The target is an HTH MerR-type domain-containing protein from Lactobacillaceae, and the binder is a 122-residue nanobody, numbered sequentially along its chain. All structures and binding outcomes here are model predictions, not assay measurements.

Target sequence: MRIQEMAAESGLTTYALRFYERKGLVTPKRDARGDRDYSPVEQSAVHRIAMYRRAGLSVEEIKAIFTGMPTTEMITLLRTTRDKTIAQRQAMDETIAYLGEKIAHEEGRLKDGGQHIPTPSEDVDNDGLADN

Starting design: QVQLQESGGGLVQAGGSLRLSCAASGTTFRIDDMGWYRQAPGKEREFVATINIGGNTNYADSVKGRFTISRDNAKNTVYLQMNSLKPEDTAVYYCAVEILLDEETGSYRKYWGQGTQVTVSS

Folding the sequences together gives this model.
Amino acid sequence: MRIQEMAAESGLTTYALRFYERKGLVTPKRDARGDRDYSPVEQSAVHRIAMYRRAGLSVEEIKAIFTGMPTTEMITLLRTTRDKTIAQRQAMDETIAYLGEKIAHEEGRLKDGGQHIPTPSEDVDNDGLADN
Amino acid sequence: QVQLQESGGGLVQAGGSLRLSCAASGTTFRIDDMGWYRQAPGKEREFVATINIGGNTNYADSVKGRFTISRDNAKNTVYLQMNSLKPEDTAVYYCAVEILLDEETGSYRKYWGQGTQVTVSS
């Protein structure tokens, strides 16, 4: 499999694939022309890298996994990563809720200024026409 | 413009050694892959060895264990130490470098040297 196909299949860029090669996480063989050829073993490694990076693992943590991290250390790492991911989801939910409240507040202001209700021109025309 | 200057080729007896050098200049971009290729008369150019900026190496099976690629990142120079040379290693040896032009698109461009002749006599 060529590097462009590997990038498309894994959702990584060719830059990212070369970066992981520089870090020693994946080492595709070169064909007679010098083009990278990802064997099934290297394809599996690339997919694992993509998943671990999405989960928030560092390159060093992935390298430790690939070089025989002890099982107890692995469980601790995966649990810690999962707990961090849960906390991030909760923080994102709070941010989404805040943005929803801000949107509703601004929509209420827009309805007051955008309705057929006559309003003093200083609300709209003085400031809006300046467009400054 | 990117310029590649190869040196170190020549005539050597079978079993002998040579060291090739290739200095890259004329770019402000970081050079990622540096490598060596060779072309024997009447044959297609073939891959010999590469080294990336992180120091990871790759070798053609025909040279593995006999050739060693290395690089000096401060000098943008790649080396090929060729030991236990055989007559079948006779070829023009080309330096090539790959430069990242755009990180977001992953656009790389490959540049070639002029070549240096290596001749191994029996």
């Amino acid at each position: 499999m060529r590097i462009q196909e590997m990038a498309a299949e894994s959702g990584l860029t060719t830059y990212a694939l070369r970066f992981y090669e520089r870090k020693g996480l994946v080492t595709p063989k070169r064909d007679a022309r010098g083009d990278r050829d990802y064997s099934p073993v290297e394809q599996s490694a690339v997919h694992r890298i993509a998943m671990y990076r999405r989960a928030g693992l560092s390159v060093e943590e992935i390298k430790a996994i690939f070089t025989g991290m002890p099982t107890t250390e692995m469980i601790t790492l995966l649990r810690t990563t999962r707990d961090k991911t849960i906390a991030q989801r909760q923080a994102m939910d709070e941010t989404i809720a805040y943005l929803g409240e801000k949107i509703a507040h601004e929509e209420g202001r827009l309805k007051d200024g955008g309705q057929h209700i006559p309003t003093p021109s200083e609300d709209v025309d003085n400031d809006g026409l300046a467009d400054n | 413009q990117v310029q590649l200057q190869e040196s170190g080729g020549g005539l050597v007896q079978a079993g002998g050694s040579l060291r090739l050098s290739c200095a890259a200049s004329g770019t402000t971009f970081r050079i990622d892959d540096m490598g060596w290729y060779r072309q024997a008369p009447g044959k297609e150019r073939e891959f010999v060895a590469t080294i990336n900026i992180g120091g990871n190496t790759n070798y053609a099976d025909s040279v593995k264990g006999r050739f060693t690629i290395s690089r000096d990142n401060a000098k943008n120079t790649v080396y090929l130490q060729m030991n236990s040379l055989k007559p079948e290693d006779t070829a023009v040896y080309y330096c090539a470098v790959e430069i990242l032009l755009d990180e977001e698109t992953g656009s790389y461009r490959k540049y070639w040297g002029q070549g240096t002749q290596v001749t191994v006599s029996s």

The nanobody sits against an arginine-rich surface, with Y15, R18 and R22 on a target helix and R30 and R36 on strands. In CDR1, D32 forms a salt bridge with target R22, and D33 pairs with target R18, R30 and R36. In CDR2, N52, I53 and N56 lie against target R22, while T50 and N58 meet target R30. Framework F47 rests on target R30 and G34 and makes a backbone hydrogen bond with A32. In CDR3, E98 and Y108 engage target R18, and L100 contacts target Y15.

Mutations always refer to the binder. Each candidate is compared with the current lead, initially the starting design.

## Candidate 1: L100D/Y108W

The predicted affinity of L100D/Y108W comes out behind the current lead. The contacts of L100 with target Y15 and Y108 with target R18 give way to an uncertain pose. A carboxylate may be a poor substitute for leucine against an aromatic ring, but this pair alone cannot assign the loss.

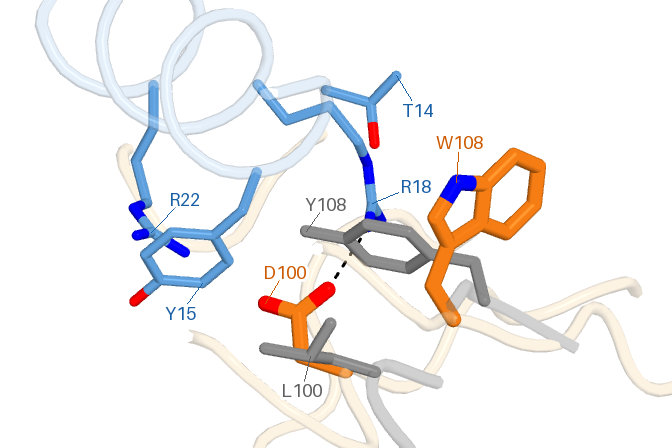
L100D/Y108W near target T14, Y15, R18 and R22, with old side chains in gray, new ones in orange and target residues in blue. These views use one predicted model apiece and draw its polar contacts as dashes; the description keeps to bonds found in a majority of the models.

## Candidate 2: G106Q

With G106Q, predicted affinity is neither gained nor lost. The CDR3 glycine only grazes target T14 and Y15, whereas glutamine lies against T13 and Y15 and hydrogen-bonds to T14 and the Y15 backbone. These added contacts bring no evident benefit, and G106 stays.

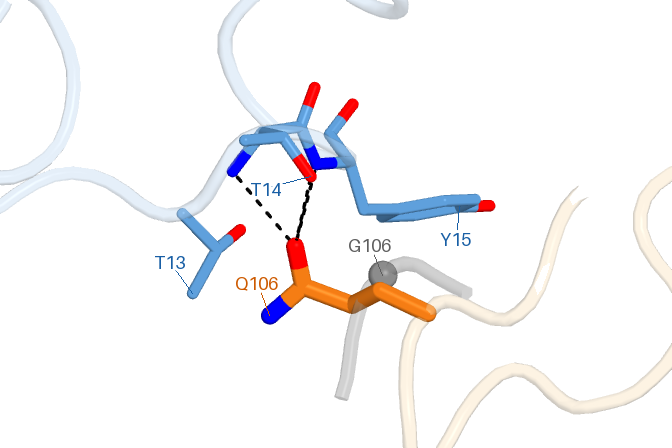
G106Q beside target T13, T14 and Y15.

## Candidate 3: N56Q

Grafting N56Q onto the current lead leaves its modelled grip essentially unchanged. Both amides rest against target R22, so the extra methylene appears to add little. The mutation is not kept.

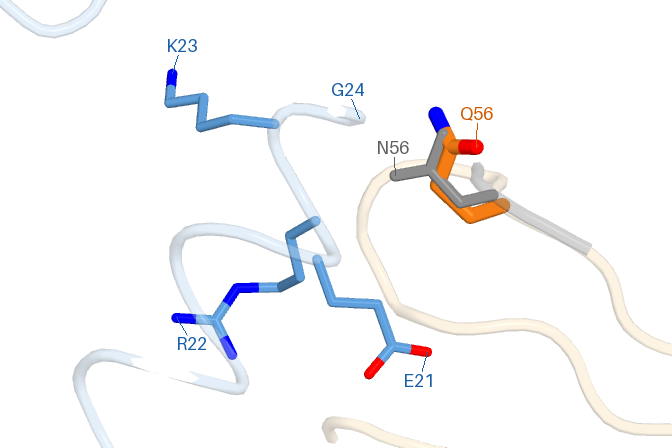
N56Q beside target E21, R22, K23 and G24.

## Candidate 4: E98L

Binding of the E98L variant is predicted to be far weaker than that of the current lead. Leucine cannot reproduce the salt bridge to target R18, and the model finds no reliable placement for the binder. The charge pair probably helps anchor CDR3, and E98 is retained.

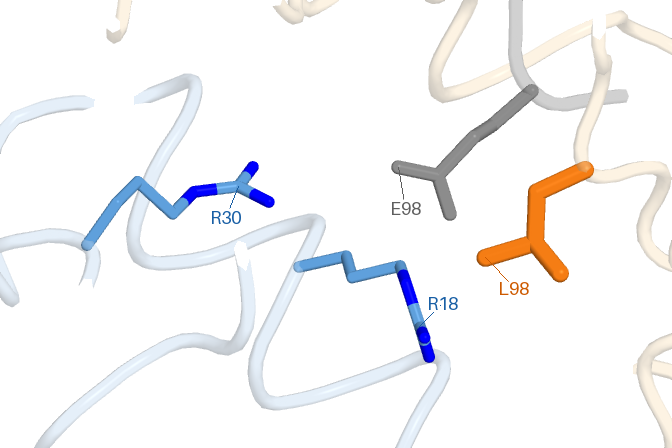
E98L with target R18 and R30.

## Candidate 5: N58W

N58W renders the binder more potent in the prediction. Like asparagine, tryptophan contacts target R30 and hydrogen-bonds to the P28 backbone, but it also reaches E21 and T27. The indole plausibly suits this site by covering more surface while still offering a hydrogen-bond donor. Elsewhere, binder F47 gains contact with target R33, and binder N52 loses contact with R22. This candidate becomes the current lead.

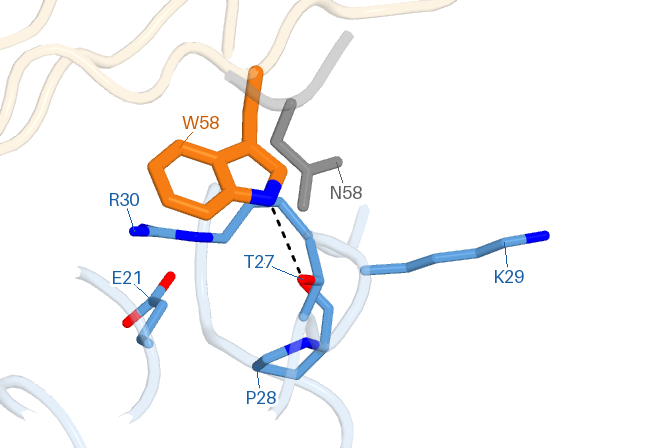
N58W among target E21, T27, P28, K29 and R30.

## Candidate 6: T50W/E103V

Set against the current lead, T50W/E103V falls far behind in computed affinity. In the lead, T50 touches target R30 and CDR3 residue E103 touches target Y15; the variant has no dependable pose. Tryptophan may crowd a space already bordered by binder F47 and W58, although the valine could also contribute. Both mutations are discarded.

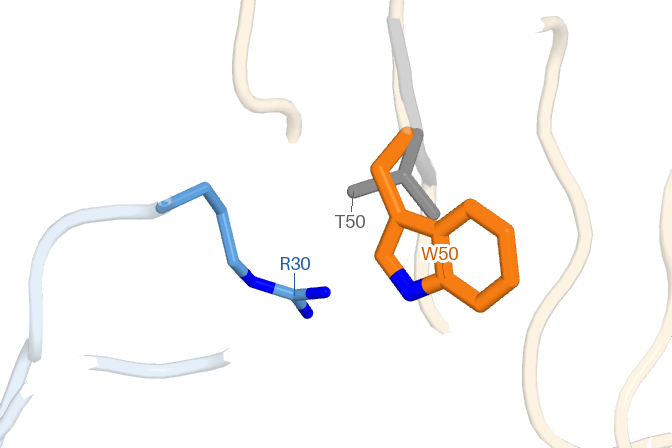
T50W near target R30, with the variant laid onto the earlier design's pose.

## Candidate 7: D32N

D32N brings no clear gain or loss in predicted affinity. The salt bridge to target R22 becomes a hydrogen bond, and binder R30 no longer sits close to that like-charged residue. Around target R18, binder D33 loses its salt bridge while E98 gains packing, along with a bridge to R36. Binder F47 also leaves target R33. These shifts may offset one another, and D32 stays.

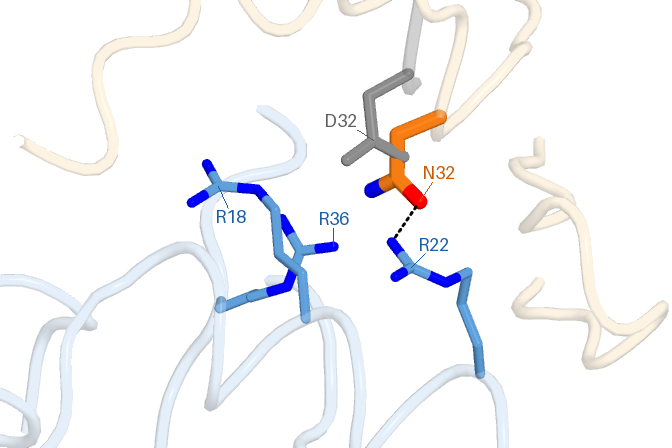
D32N with target R18, R22 and R36.

## Candidate 8: Y108R

Introducing Y108R greatly loosens the modelled grip on the target. The tyrosine lies against target T14, Y15 and R18, whereas the arginine variant cannot be placed with confidence. Losing the ring and putting a positive charge beside R18 are both plausible causes. Y108 is retained.

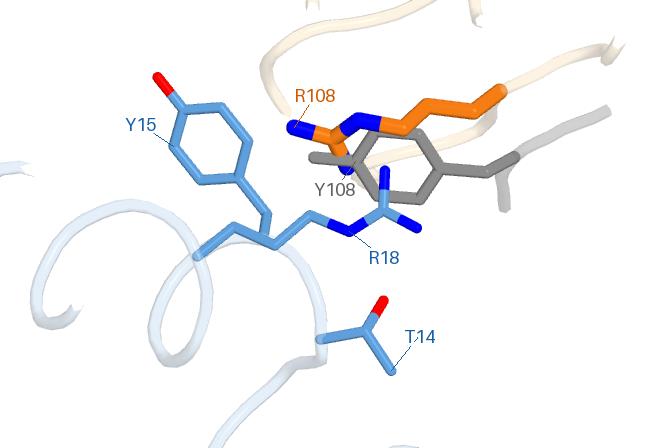
Y108R near target T14, Y15 and R18.

## Candidate 9: R30E/N56W

For R30E/N56W, predicted binding is stronger than that of the current lead. Binder position 30, in CDR1, exchanges a like-charge approach to target R22 for a salt bridge, and binder D32 switches its bridge from R22 to R18. N56 only skims target E21 and R22, whereas W56 lies across R22, G24 and T27 and hydrogen-bonds to the R22 backbone. Charge matching and broader packing could each help, but neither mutation is tested alone. Both are carried forward.

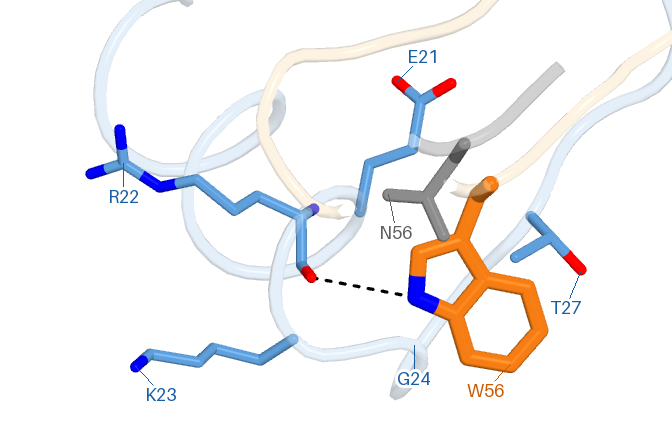
N56W among target E21, R22, K23, G24 and T27.

## Candidate 10: Y108W

Y108W makes the binder neither more nor less potent in the model. Either ring packs against target Y15 and R18, suggesting that an aromatic face matters more than its exact size. This tolerance points to L100D as the likelier liability in candidate 1, although the background has since changed. Tyrosine stays.

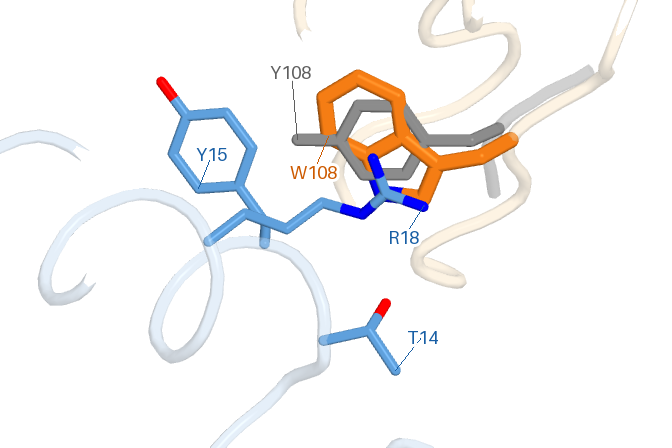
Y108W beside target T14, Y15 and R18.

## Candidate 11: G54Q/G106K

The computed affinity of G54Q/G106K comes out far below that of the current lead. CDR2 position 54 has only marginal contact with target R22 as either residue. At position 106, a backbone hydrogen bond to target T14 gives way to packing on Y15. Binder W56 also loses its hydrogen bond and its packing against target R22 and G24. A reshaped CDR2 or an added positive charge near a basic surface could be responsible, and neither mutation is kept.

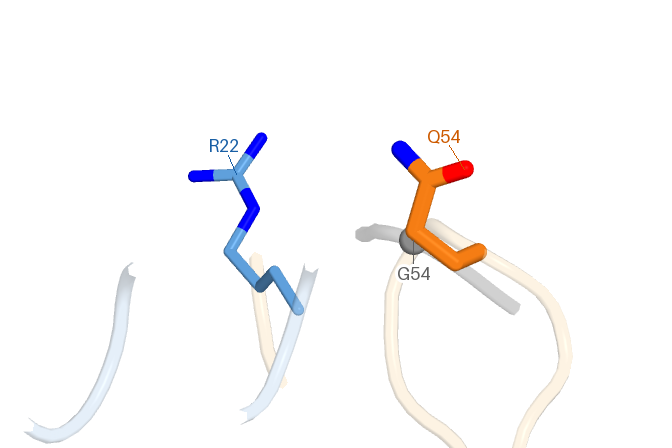
G54Q near target R22.

## Candidate 12: T105Q

As a result of T105Q, predicted affinity is essentially unaltered. Neither side chain makes persistent contact with the target, consistent with this CDR3 position lying outside the interface. The current lead stands.

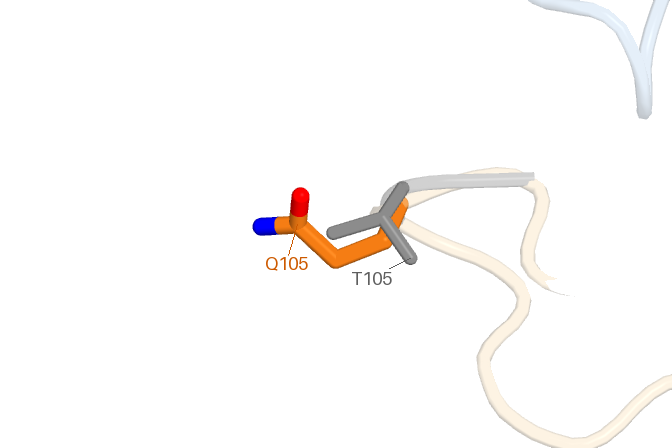
T105Q, with no target residue close enough to be drawn.

## Candidate 13: E103L

Adding E103L to the current lead leaves its predicted grip about the same. Leucine packs against target Y15, which glutamate only brushes, but the closer contact yields no clear advantage and is not kept. Tolerance of a hydrophobic residue here casts more suspicion on T50W in candidate 6, without isolating it.

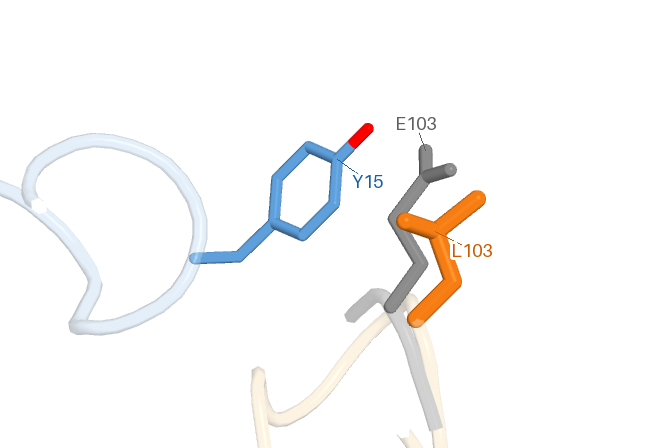
E103L beside target Y15.

## Candidate 14: I53A

The I53A variant is predicted to bind more strongly than the current lead. Alanine gives up most of the isoleucine's contact with target R22, while binder D32 packs against that arginine and regains its salt bridge to it. The smaller side chain may give R22 room to meet the CDR1 carboxylates. This candidate becomes the current lead.

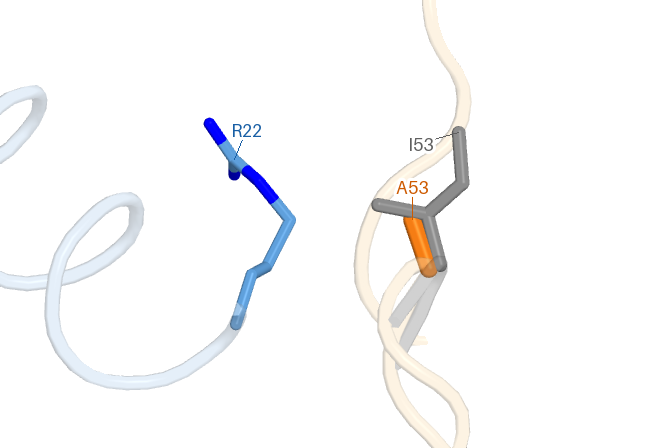
I53A beside target R22.

## Candidate 15: G54S/W58R

G54S/W58R renders the binder far less potent by prediction. In the lead, G54 grazes target R22, and W58 covers E21, T27 and R30 while hydrogen-bonding to the P28 backbone. The variant has no trustworthy pose. Replacing the indole with a positive charge near target R30 is a plausible cause, but serine may also disturb the loop. Both mutations are discarded.

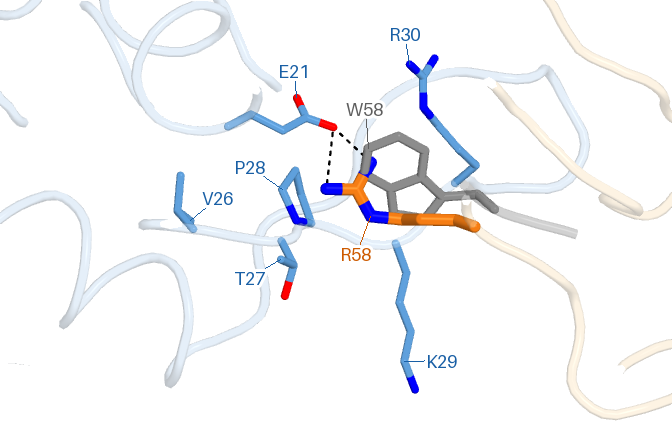
W58R among target E21, V26, T27, P28, K29 and R30.

## The final design

The best design is candidate 14, which carries R30E/I53A/N56W/N58W. It is predicted to bind far more strongly than the starting design, with a confidently modelled interface.

Final sequence: QVQLQESGGGLVQAGGSLRLSCAASGTTFEIDDMGWYRQAPGKEREFVATINAGGWTWYADSVKGRFTISRDNAKNTVYLQMNSLKPEDTAVYYCAVEILLDEETGSYRKYWGQGTQVTVSS

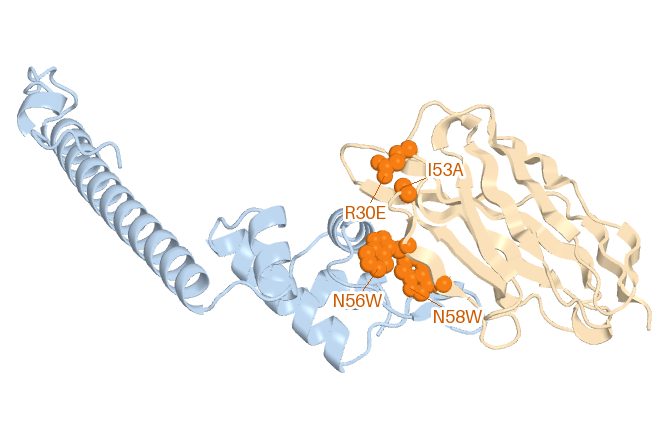
The final complex, with the target in pale blue, the binder in pale orange and side chains that differ from the start as orange spheres.

## What the target wants from a binder

The predictions favor acidic side chains facing the target's arginines. Binder E30 and D32 meet R22, while D32, D33 and E98 meet R18, and D33 also bridges target R30 and R36. The acid at position 98 appears especially important, whereas position 32 tolerates an amide in the background tested.

The favored packing comes from tryptophans at binder positions 56 and 58, which cover the target between E21 and R30 and hydrogen-bond to its backbone. The evidence is most direct for W58. A small residue at position 53 appears to leave room for target R22. Binder F47 and T50 rest against target R30, while L100 and an aromatic residue at 108 cover Y15 and R18. Extra contacts at positions 103 and 106 bring no predicted gain.

The predictions argue against a hydrophobic replacement for E98 or an arginine at 108. More tentatively, because these mutations occur only in pairs, they disfavor positive charge at 58 or 106, an acid at 100, bulk at 50 and replacement of G54.